Interviewer: The target is eukaryotic translation initiation factor 4E-1 from flowering plants: MRGPSKLTHGADFYCFKHNIEPKWEDPICANGGKWTMNFPKEKSDKSWLYTLLALIGEQFDHGDEICGAVVNIREKQERISIWTKNASNEATQVSIGRQWKEFLDYNNSIGFIIHEDAKKLDRNAKDAYTA

The starting binder is this nanobody: DVQLVESGGGLVQAGGSLRLSCAASGFTGPTYLAYWGRQAPGKGREWVSGILVVVDEPAYASSVKGRFTISRDNAKNTLYLQMNNLKPEDTALYYCARLIRDDGGGADLYWGQGTQVTVSS

Predicted complex (target, then binder):
């Protein structure tokens, strides 16, 4: 069972809506942020599949707010993130995070980081929201 | 020209079975994810079953788990959905879709026109 986790160390994979780049510089995502889930090595494949199906199957109440999703494969852990458009809209971001946890039956707390905060030279950007 | 063409829909009584097919042609990149979705009258679209091609790992919506089976025939570039023990609630337009990976790590979504499944009680 080795989807994205079959990739070499440092590999990334992403699925973004048409005409949206997976970069914070993209005008649509510039004021956005991301929710992140963390997984042990080789444990993200099923969660990634269900995340993609929820996204492209339009399961989110605020799907229009979502830019896309990214999975990052690293040696010790794997991460899945959902990128959103309007980080300052707390109610919408929290709704997305809670639904995402529900769809995956994910029990750990997840954090939302504003892209602008991550851009600053402080590598310890704090979660703006939790779910 | 990219095409996804569904077939195998029809009218069936509750408890019956149908097998849907989705023939793909014209794609120049590898399929990353293939799935079946459906849309019932007056309702939003929902995914039914999908498969992440590299892992060959299927997923099923809870409403169809145990009754539906997704499969692929790579030689025919065709996706299948075997639907058993059909219920009236399964009545919908069924469509297949493919997520095609591009060179930049992104993906493009393509879908077909759909095939109608109607389950009578």
């Amino acid at each position: 069972m080795r989807g994205p986790s079959k990739l070499t160390h440092g590999a990334d994979f992403y699925c973004f809506k048409h005409n949206i780049e997976p970069k914070w510089e993209d005008p649509i995502c510039a004021n956005g942020g991301k929710w992140t889930m963390n997984f042990p090595k080789e444990k993200s494949d099923k969660s990634w599949l269900y995340t993609l199906l929820a996204l492209i199957g339009e399961q989110f109440d605020h799907g229009d707010e979502i830019c896309g999703a990214v999975v990052n494969i690293r040696e010790k852990q794997e991460r899945i993130s959902i990128w959103t458009k309007n980080a300052s809209n707390e109610a919408t971001q929290v709704s997305i995070g809670r639904q995402w946890k529900e769809f995956l039956d994910y029990n750990n707390s997840i954090g939302f980081i504003i892209h602008e905060d991550a851009k600053k030279l402080d590598r310890n950007a704090k979660d703006a929201y939790t779910a | 020209d990219v095409q996804l063409v569904e077939s195998g829909g029809g009218l069936v009584q509750a408890g019956g079975s149908l097998r849907l097919s989705c023939a793909a042609s014209g794609f120049t990149g590898p399929t990353y994810l293939a799935y079946w979705g459906r849309q019932a009258p007056g309702k939003g679209r929902e995914w039914v079953s999908g498969i992440l091609v590299v892992v060959d790992e299927p997923a099923y919506a809870s409403s169809v788990k145990g009754r539906f089976t997704i499969s692929r025939d790579n030689a025919k570039n065709t996706l299948y959905l075997q639907m058993n023990n059909l219920k009236p609630e399964d009545t919908a337009l069924y469509y297949c879709a493919r997520l095609i990976r591009d060179d930049g790590g992104g993906a493009d979504l393509y879908w077909g026109q759909g095939t109608q499944v109607t389950v009578s009680s």

Where do they meet?

Designer: Mainly along a target helix bearing Trp48, Leu49, Tyr50, Leu52, Leu53 and Ile56, which the binder covers with CDR1, CDR2 and framework Trp47. Binder Arg45 forms a salt bridge with target Glu58, and CDR3 meets a target strand at Phe13 and Tyr14. Numbering is sequential along each chain, with no antibody scheme. All structures and outcomes here are computed, not measured.

Interviewer: What does the first step, Tyr32His in CDR1, do?

Designer: The tyrosine rests against target Phe13 and Leu52 and hydrogen-bonds to Trp48. With the edit, predicted affinity increases, making this the best design so far. Histidine keeps the Phe13 contact and the hydrogen bond, while binder Leu99 takes over target Leu52. Binder Leu52 also reaches target Trp48, and binder Ala107 reaches target Phe13. The smaller ring may let neighbouring loops settle closer.

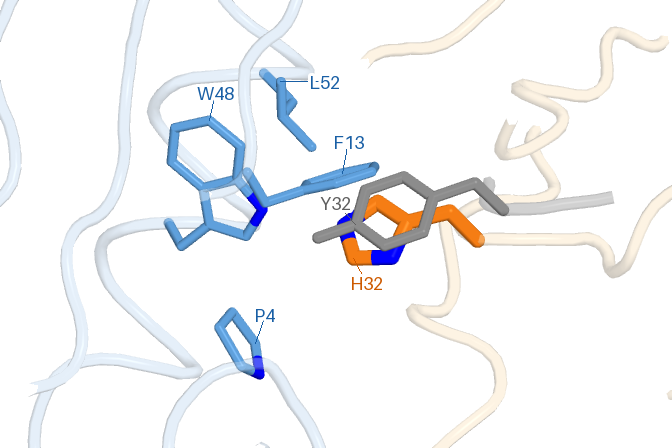
Tyr32His, with the old side chain gray, the new one orange, and target Phe13, Trp48 and Leu52 blue. The close-ups each come from a single predicted structure, whose polar contacts are dashed; some don't hold up in repeat predictions, and the text doesn't count them.

Interviewer: Building on that, what about His32Trp with Gly50Val?

Designer: Binder His32 engages target Phe13 and Trp48, while Gly50 in CDR2 grazes target Leu49 and Leu53. The pair is predicted to destabilize the complex greatly and is dropped. No reliable pose emerges. Either larger side chain could crowd the interface, but their effects cannot be separated.

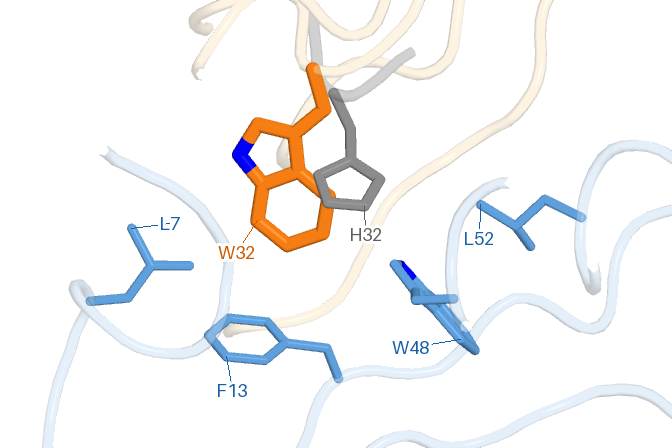
His32Trp beside target Leu7, Phe13, Trp48 and Leu52.

Interviewer: And Leu52Phe with Val54Leu, both in CDR2?

Designer: Binder Leu52 lies against target Asp45, Trp48 and Leu49; binder Val54 has no consistent partner. Predicted affinity decreases sharply, so neither edit stays. Phenylalanine touches the same residues and position 54 remains free, so the contacts do not explain the loss. A rigid ring may fit less comfortably.

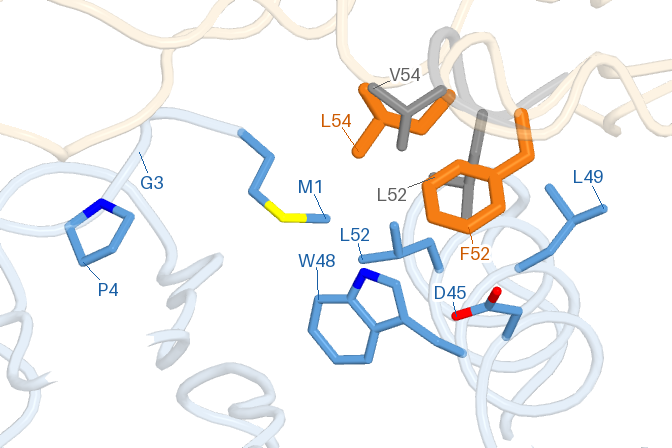
Leu52Phe and Val54Leu with target Pro4, Asp45, Trp48 and Leu49.

Interviewer: How do Pro58Ile and Gly106Tyr fare?

Designer: Pro58 in CDR2 makes no lasting contact, and Gly106 in CDR3 only brushes target Phe13 and Tyr14. Together the edits are predicted to stabilize the complex, and both carry forward. The tyrosine packs against target Tyr14 and Pro22, while the isoleucine skims Leu49. Binder Glu57 gains target Leu49 as binder Leu33 loses it; binder Leu99 reaches target Phe13, and binder Arg101 hydrogen-bonds to the backbone of target Asp12. Covering ring-shaped side chains with tyrosine plausibly helps, though neither edit is isolated.

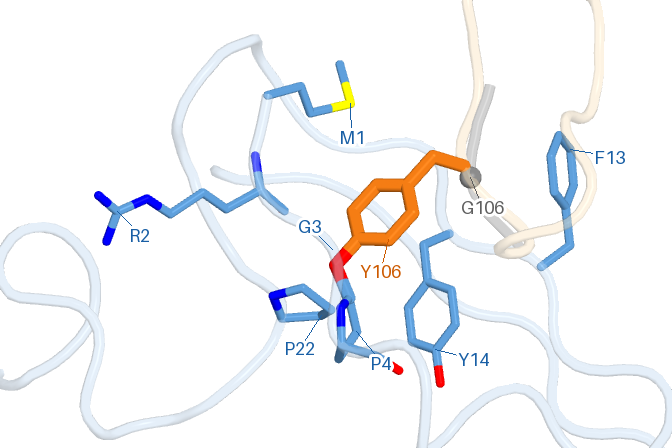
Gly106Tyr beside target Phe13, Tyr14 and Pro22.

Interviewer: What happens with Val55Asn and Tyr106Met?

Designer: Val55 in CDR2 touches target Asp45, and binder Tyr106 covers target Tyr14 and Pro22. Predicted affinity is essentially unchanged, and the best design so far stands. Asparagine hydrogen-bonds to Asp45 and methionine keeps the tyrosine's partners, but binder Leu52 loses target Trp48. Gains and losses may cancel.

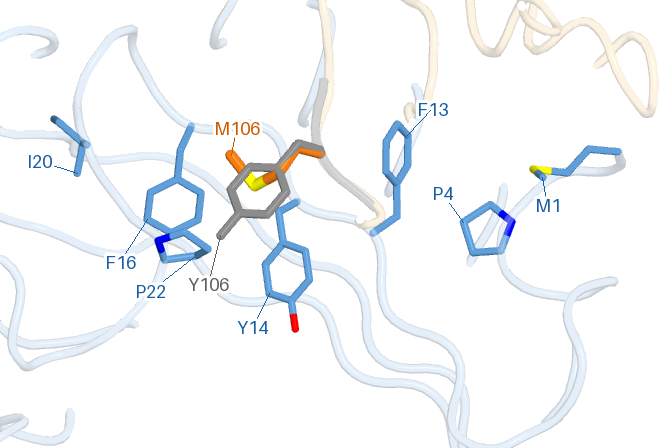
Tyr106Met with target Tyr14, Phe16, Ile20 and Pro22.

Interviewer: What about Leu52Arg with Gly104Tyr?

Designer: Binder Leu52 sits among target Asp45, Trp48 and Leu49, and Gly104 in CDR3 lightly touches target Tyr14. This step is predicted to destabilize the complex severely and is discarded. The pose is too uncertain to assign contacts. Burying a charge beside hydrophobic residues could be costly even near an aspartate, though the tyrosine may also contribute.

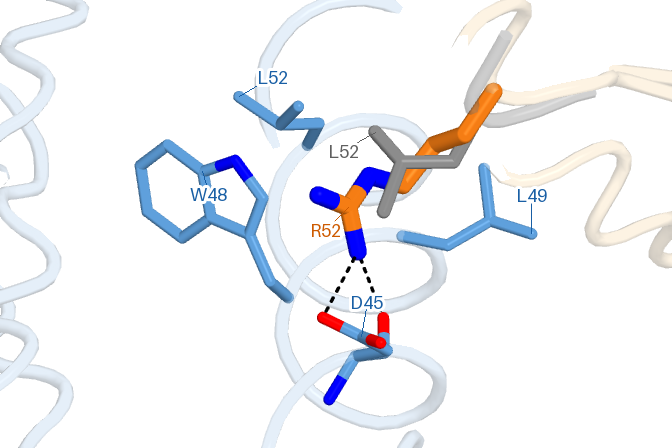
Leu52Arg beside target Asp45, Trp48, Leu49 and Leu52.

Interviewer: And Ala59Met alone?

Designer: This CDR2 alanine meets target Leu49 and Tyr50. Predicted affinity decreases, so alanine stays. Methionine adds target Lys46 and Leu53, and binder Leu33 regains target Leu49, but binder Leu99 loses target Phe13. The longer side chain touches more, yet may wedge the surfaces into a poorer fit.

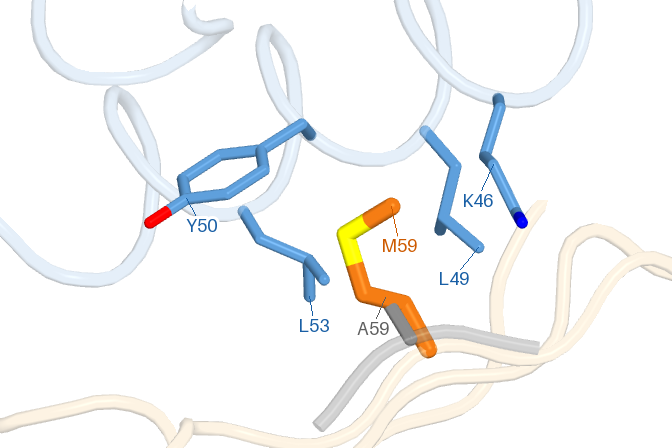
Ala59Met with target Lys46, Leu49, Tyr50 and Leu53.

Interviewer: What does Leu52Val do?

Designer: It replaces the binder leucine spanning target Asp45, Trp48 and Leu49. There is a large decrease in predicted affinity, and leucine is retained. Valine reaches only Leu49. New polar contacts form with target Lys46 and His18, but hydrogen bonds to target Gln59 and Asp12 disappear. Alongside the phenylalanine and arginine variants, this suggests that leucine's length, shape and neutrality suit the spot.

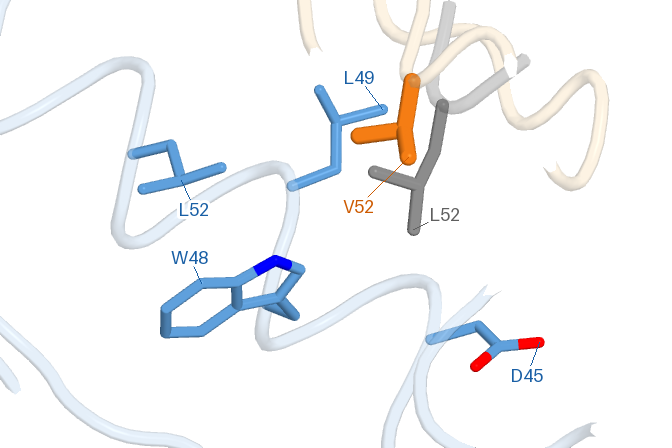
Leu52Val beside target Asp45, Trp48, Leu49 and Leu52.

Interviewer: How about Gly50Arg?

Designer: Binder Gly50 just reaches target Leu49 and Leu53. Arginine is predicted to destabilize the complex strongly and is not kept. As with the earlier pair containing valine here, no dependable pose results. There is probably little room for a side chain against the helix.

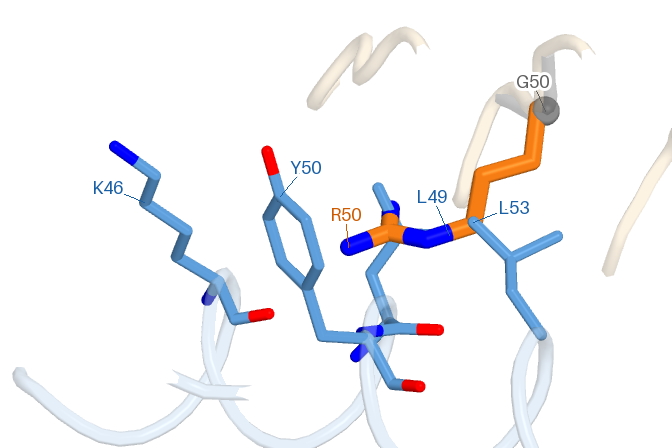
Gly50Arg laid onto the earlier design's pose, with target Lys46, Leu49, Tyr50 and Leu53.

Interviewer: And Glu57Asp?

Designer: This CDR2 glutamate lies along target Lys46 and Leu49. Predicted affinity hardly moves, so glutamate remains. Aspartate sits near the like charge of target Asp45, and some packing on target Leu52 and Phe13 goes. A new backbone hydrogen bond between binder Ile58 and target Lys46 may compensate.

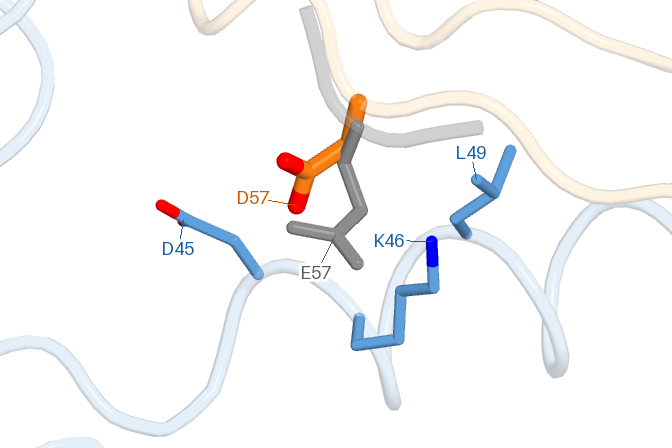
Glu57Asp with target Asp45, Lys46 and Leu49.

Interviewer: What comes of Leu33Val?

Designer: Leu33 in CDR1 contacts target Leu52 and Leu53. Predicted affinity stays about level, and the edit is left behind. Valine meets target Leu49 instead, and the pose shifts, shedding some CDR3 contacts with target Asp12, Phe13 and Tyr14. The contacts do not explain why this costs so little.

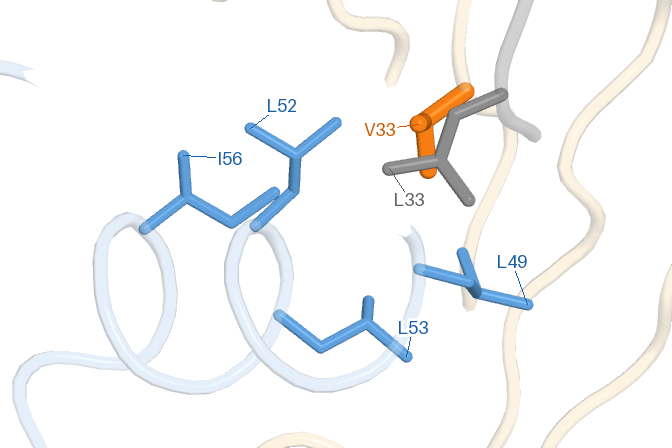
Leu33Val beside target Leu49, Leu52, Leu53 and Ile56.

Interviewer: What about Arg101Glu with Ala107Leu, in CDR3?

Designer: The arginine touches target Phe13 and hydrogen-bonds to the Asp12 backbone. The alanine contacts target Phe13 and Cys15 and pairs backbone to backbone with Tyr14. Predicted affinity increases, and both edits join the best design so far. Glutamate keeps only Phe13, which binder Leu99 now releases. The new leucine preserves alanine's contacts and adds packing against Tyr14. Fuller hydrophobic coverage of the strand may help, but so might the charge reversal.

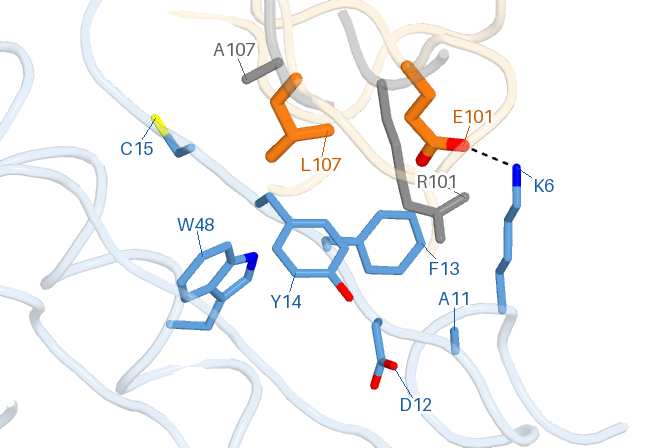
Ala107Leu and Arg101Glu with target Asp12, Phe13, Tyr14 and Cys15.

Interviewer: How do His32Ile and Gly105Leu turn out?

Designer: Binder His32 touches target Phe13 and hydrogen-bonds to Trp48; Gly105 in CDR3 shares a backbone hydrogen bond with target Tyr14. The pair is predicted to destabilize the complex greatly and is rejected. Neither replacement holds a steady contact, and packing on target Asp45 and Cys15 thins. Isoleucine cannot supply histidine's side-chain hydrogen bond, and leucine may disfavor a backbone shape that glycine allows. Either could be responsible.

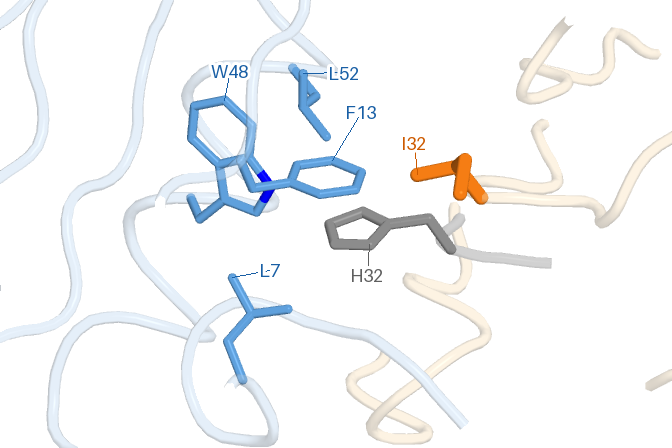
His32Ile beside target Leu7, Phe13, Trp48 and Leu52.

Interviewer: And Val54Glu with Leu109Ala?

Designer: Binder Val54 has no regular partner, while Leu109 in CDR3 touches target Ile56. Predicted affinity is much the same, and neither edit is adopted. Neither new residue engages the target steadily, binder Arg45 loses its salt bridge, and binder Leu99 leaves target Cys15 and Ile56. Why those losses are tolerated is unclear.

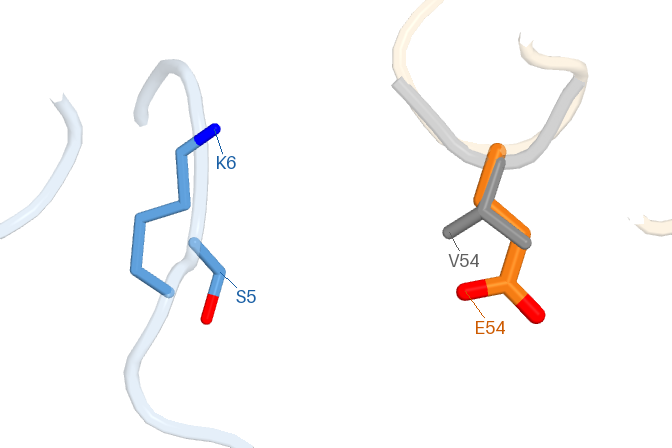
Val54Glu with target Ser5 and Lys6.

Interviewer: What do Ile58Val and Leu99Arg do?

Designer: Binder Ile58 grazes target Leu49, and Leu99 in CDR3 nestles against target Cys15, Leu52 and Ile56. Predicted affinity decreases steeply, so both edits are dropped. Arginine keeps only Cys15, and the pose shifts. CDR2 gains contacts with target Asp45 and Lys46, but binder His32 and Glu101 lose their hold. A charge in this hydrophobic patch is the likelier cause, though it is not isolated.

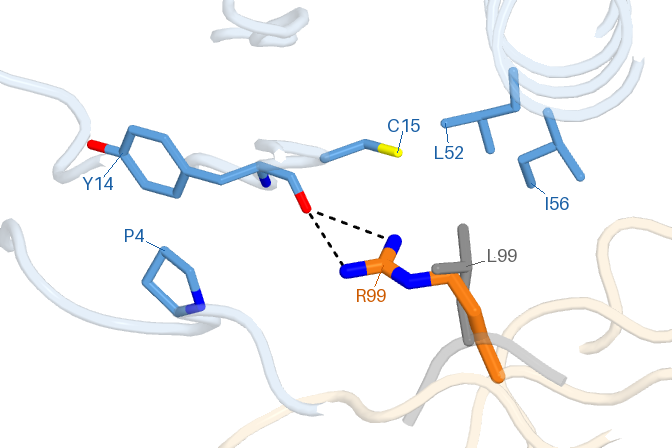
Leu99Arg beside target Cys15, Leu52 and Ile56.

Interviewer: And Tyr106Phe?

Designer: Binder Tyr106 rests on target Tyr14 and Pro22. The edit leaves predicted affinity about where it is, and tyrosine stays. Phenylalanine keeps both partners, as methionine does, suggesting that nonpolar coverage matters more than the hydroxyl.

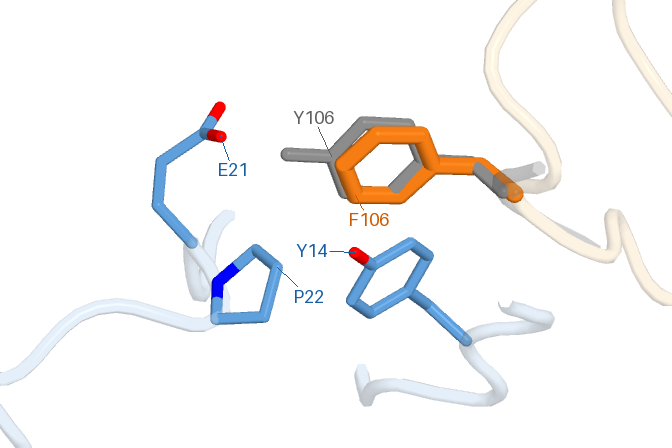
Tyr106Phe with target Tyr14, Glu21 and Pro22.

Interviewer: Which design is best overall?

Designer: The one carrying Tyr32His, Pro58Ile, Arg101Glu, Gly106Tyr and Ala107Leu. Its predicted affinity is far above that of the start, and its interface is modelled confidently: DVQLVESGGGLVQAGGSLRLSCAASGFTGPTHLAYWGRQAPGKGREWVSGILVVVDEIAYASSVKGRFTISRDNAKNTLYLQMNNLKPEDTALYYCARLIEDDGGYLDLYWGQGTQVTVSS

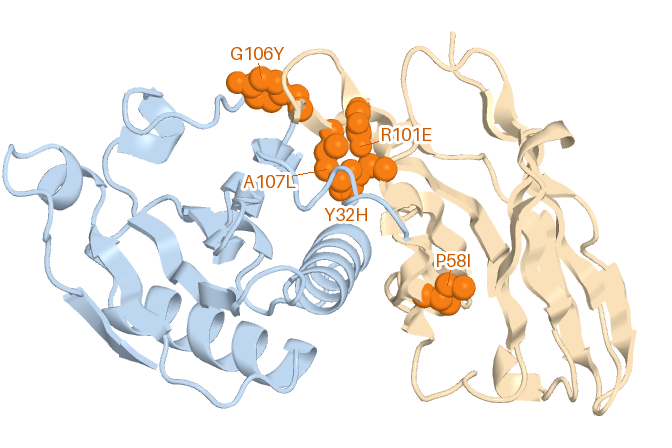
The whole final complex, with the target pale blue, the binder pale orange, and side chains that differ from the start as orange spheres.

Interviewer: What does this target want from a binder?

Designer: The predictions favor closely fitted hydrophobic coverage of the helix. On the binder, that means leucine at 52, glycine at 50, a small residue like alanine at 59 and probably leucine at 99, supported by Tyr35 and Trp47. At binder position 32, they favor histidine, a compact ring that can hydrogen-bond to target Trp48.

Along the strand, the favored design pairs the backbones of binder Gly105 and Leu107 with target Tyr14, has glutamate at 101, and covers target Tyr14 and Pro22 with a large, mostly nonpolar side chain at 106. Binder positions 33, 54, 55, 57 and 109 appear more tolerant.

The predictions argue against bulk at binder positions 50 and 59 and against shortening 52. Less certainly, because the edits come in pairs, they also discourage a ring at 52, arginine at 52 or 99, and giving up the hydrogen bonds at 32 and 105.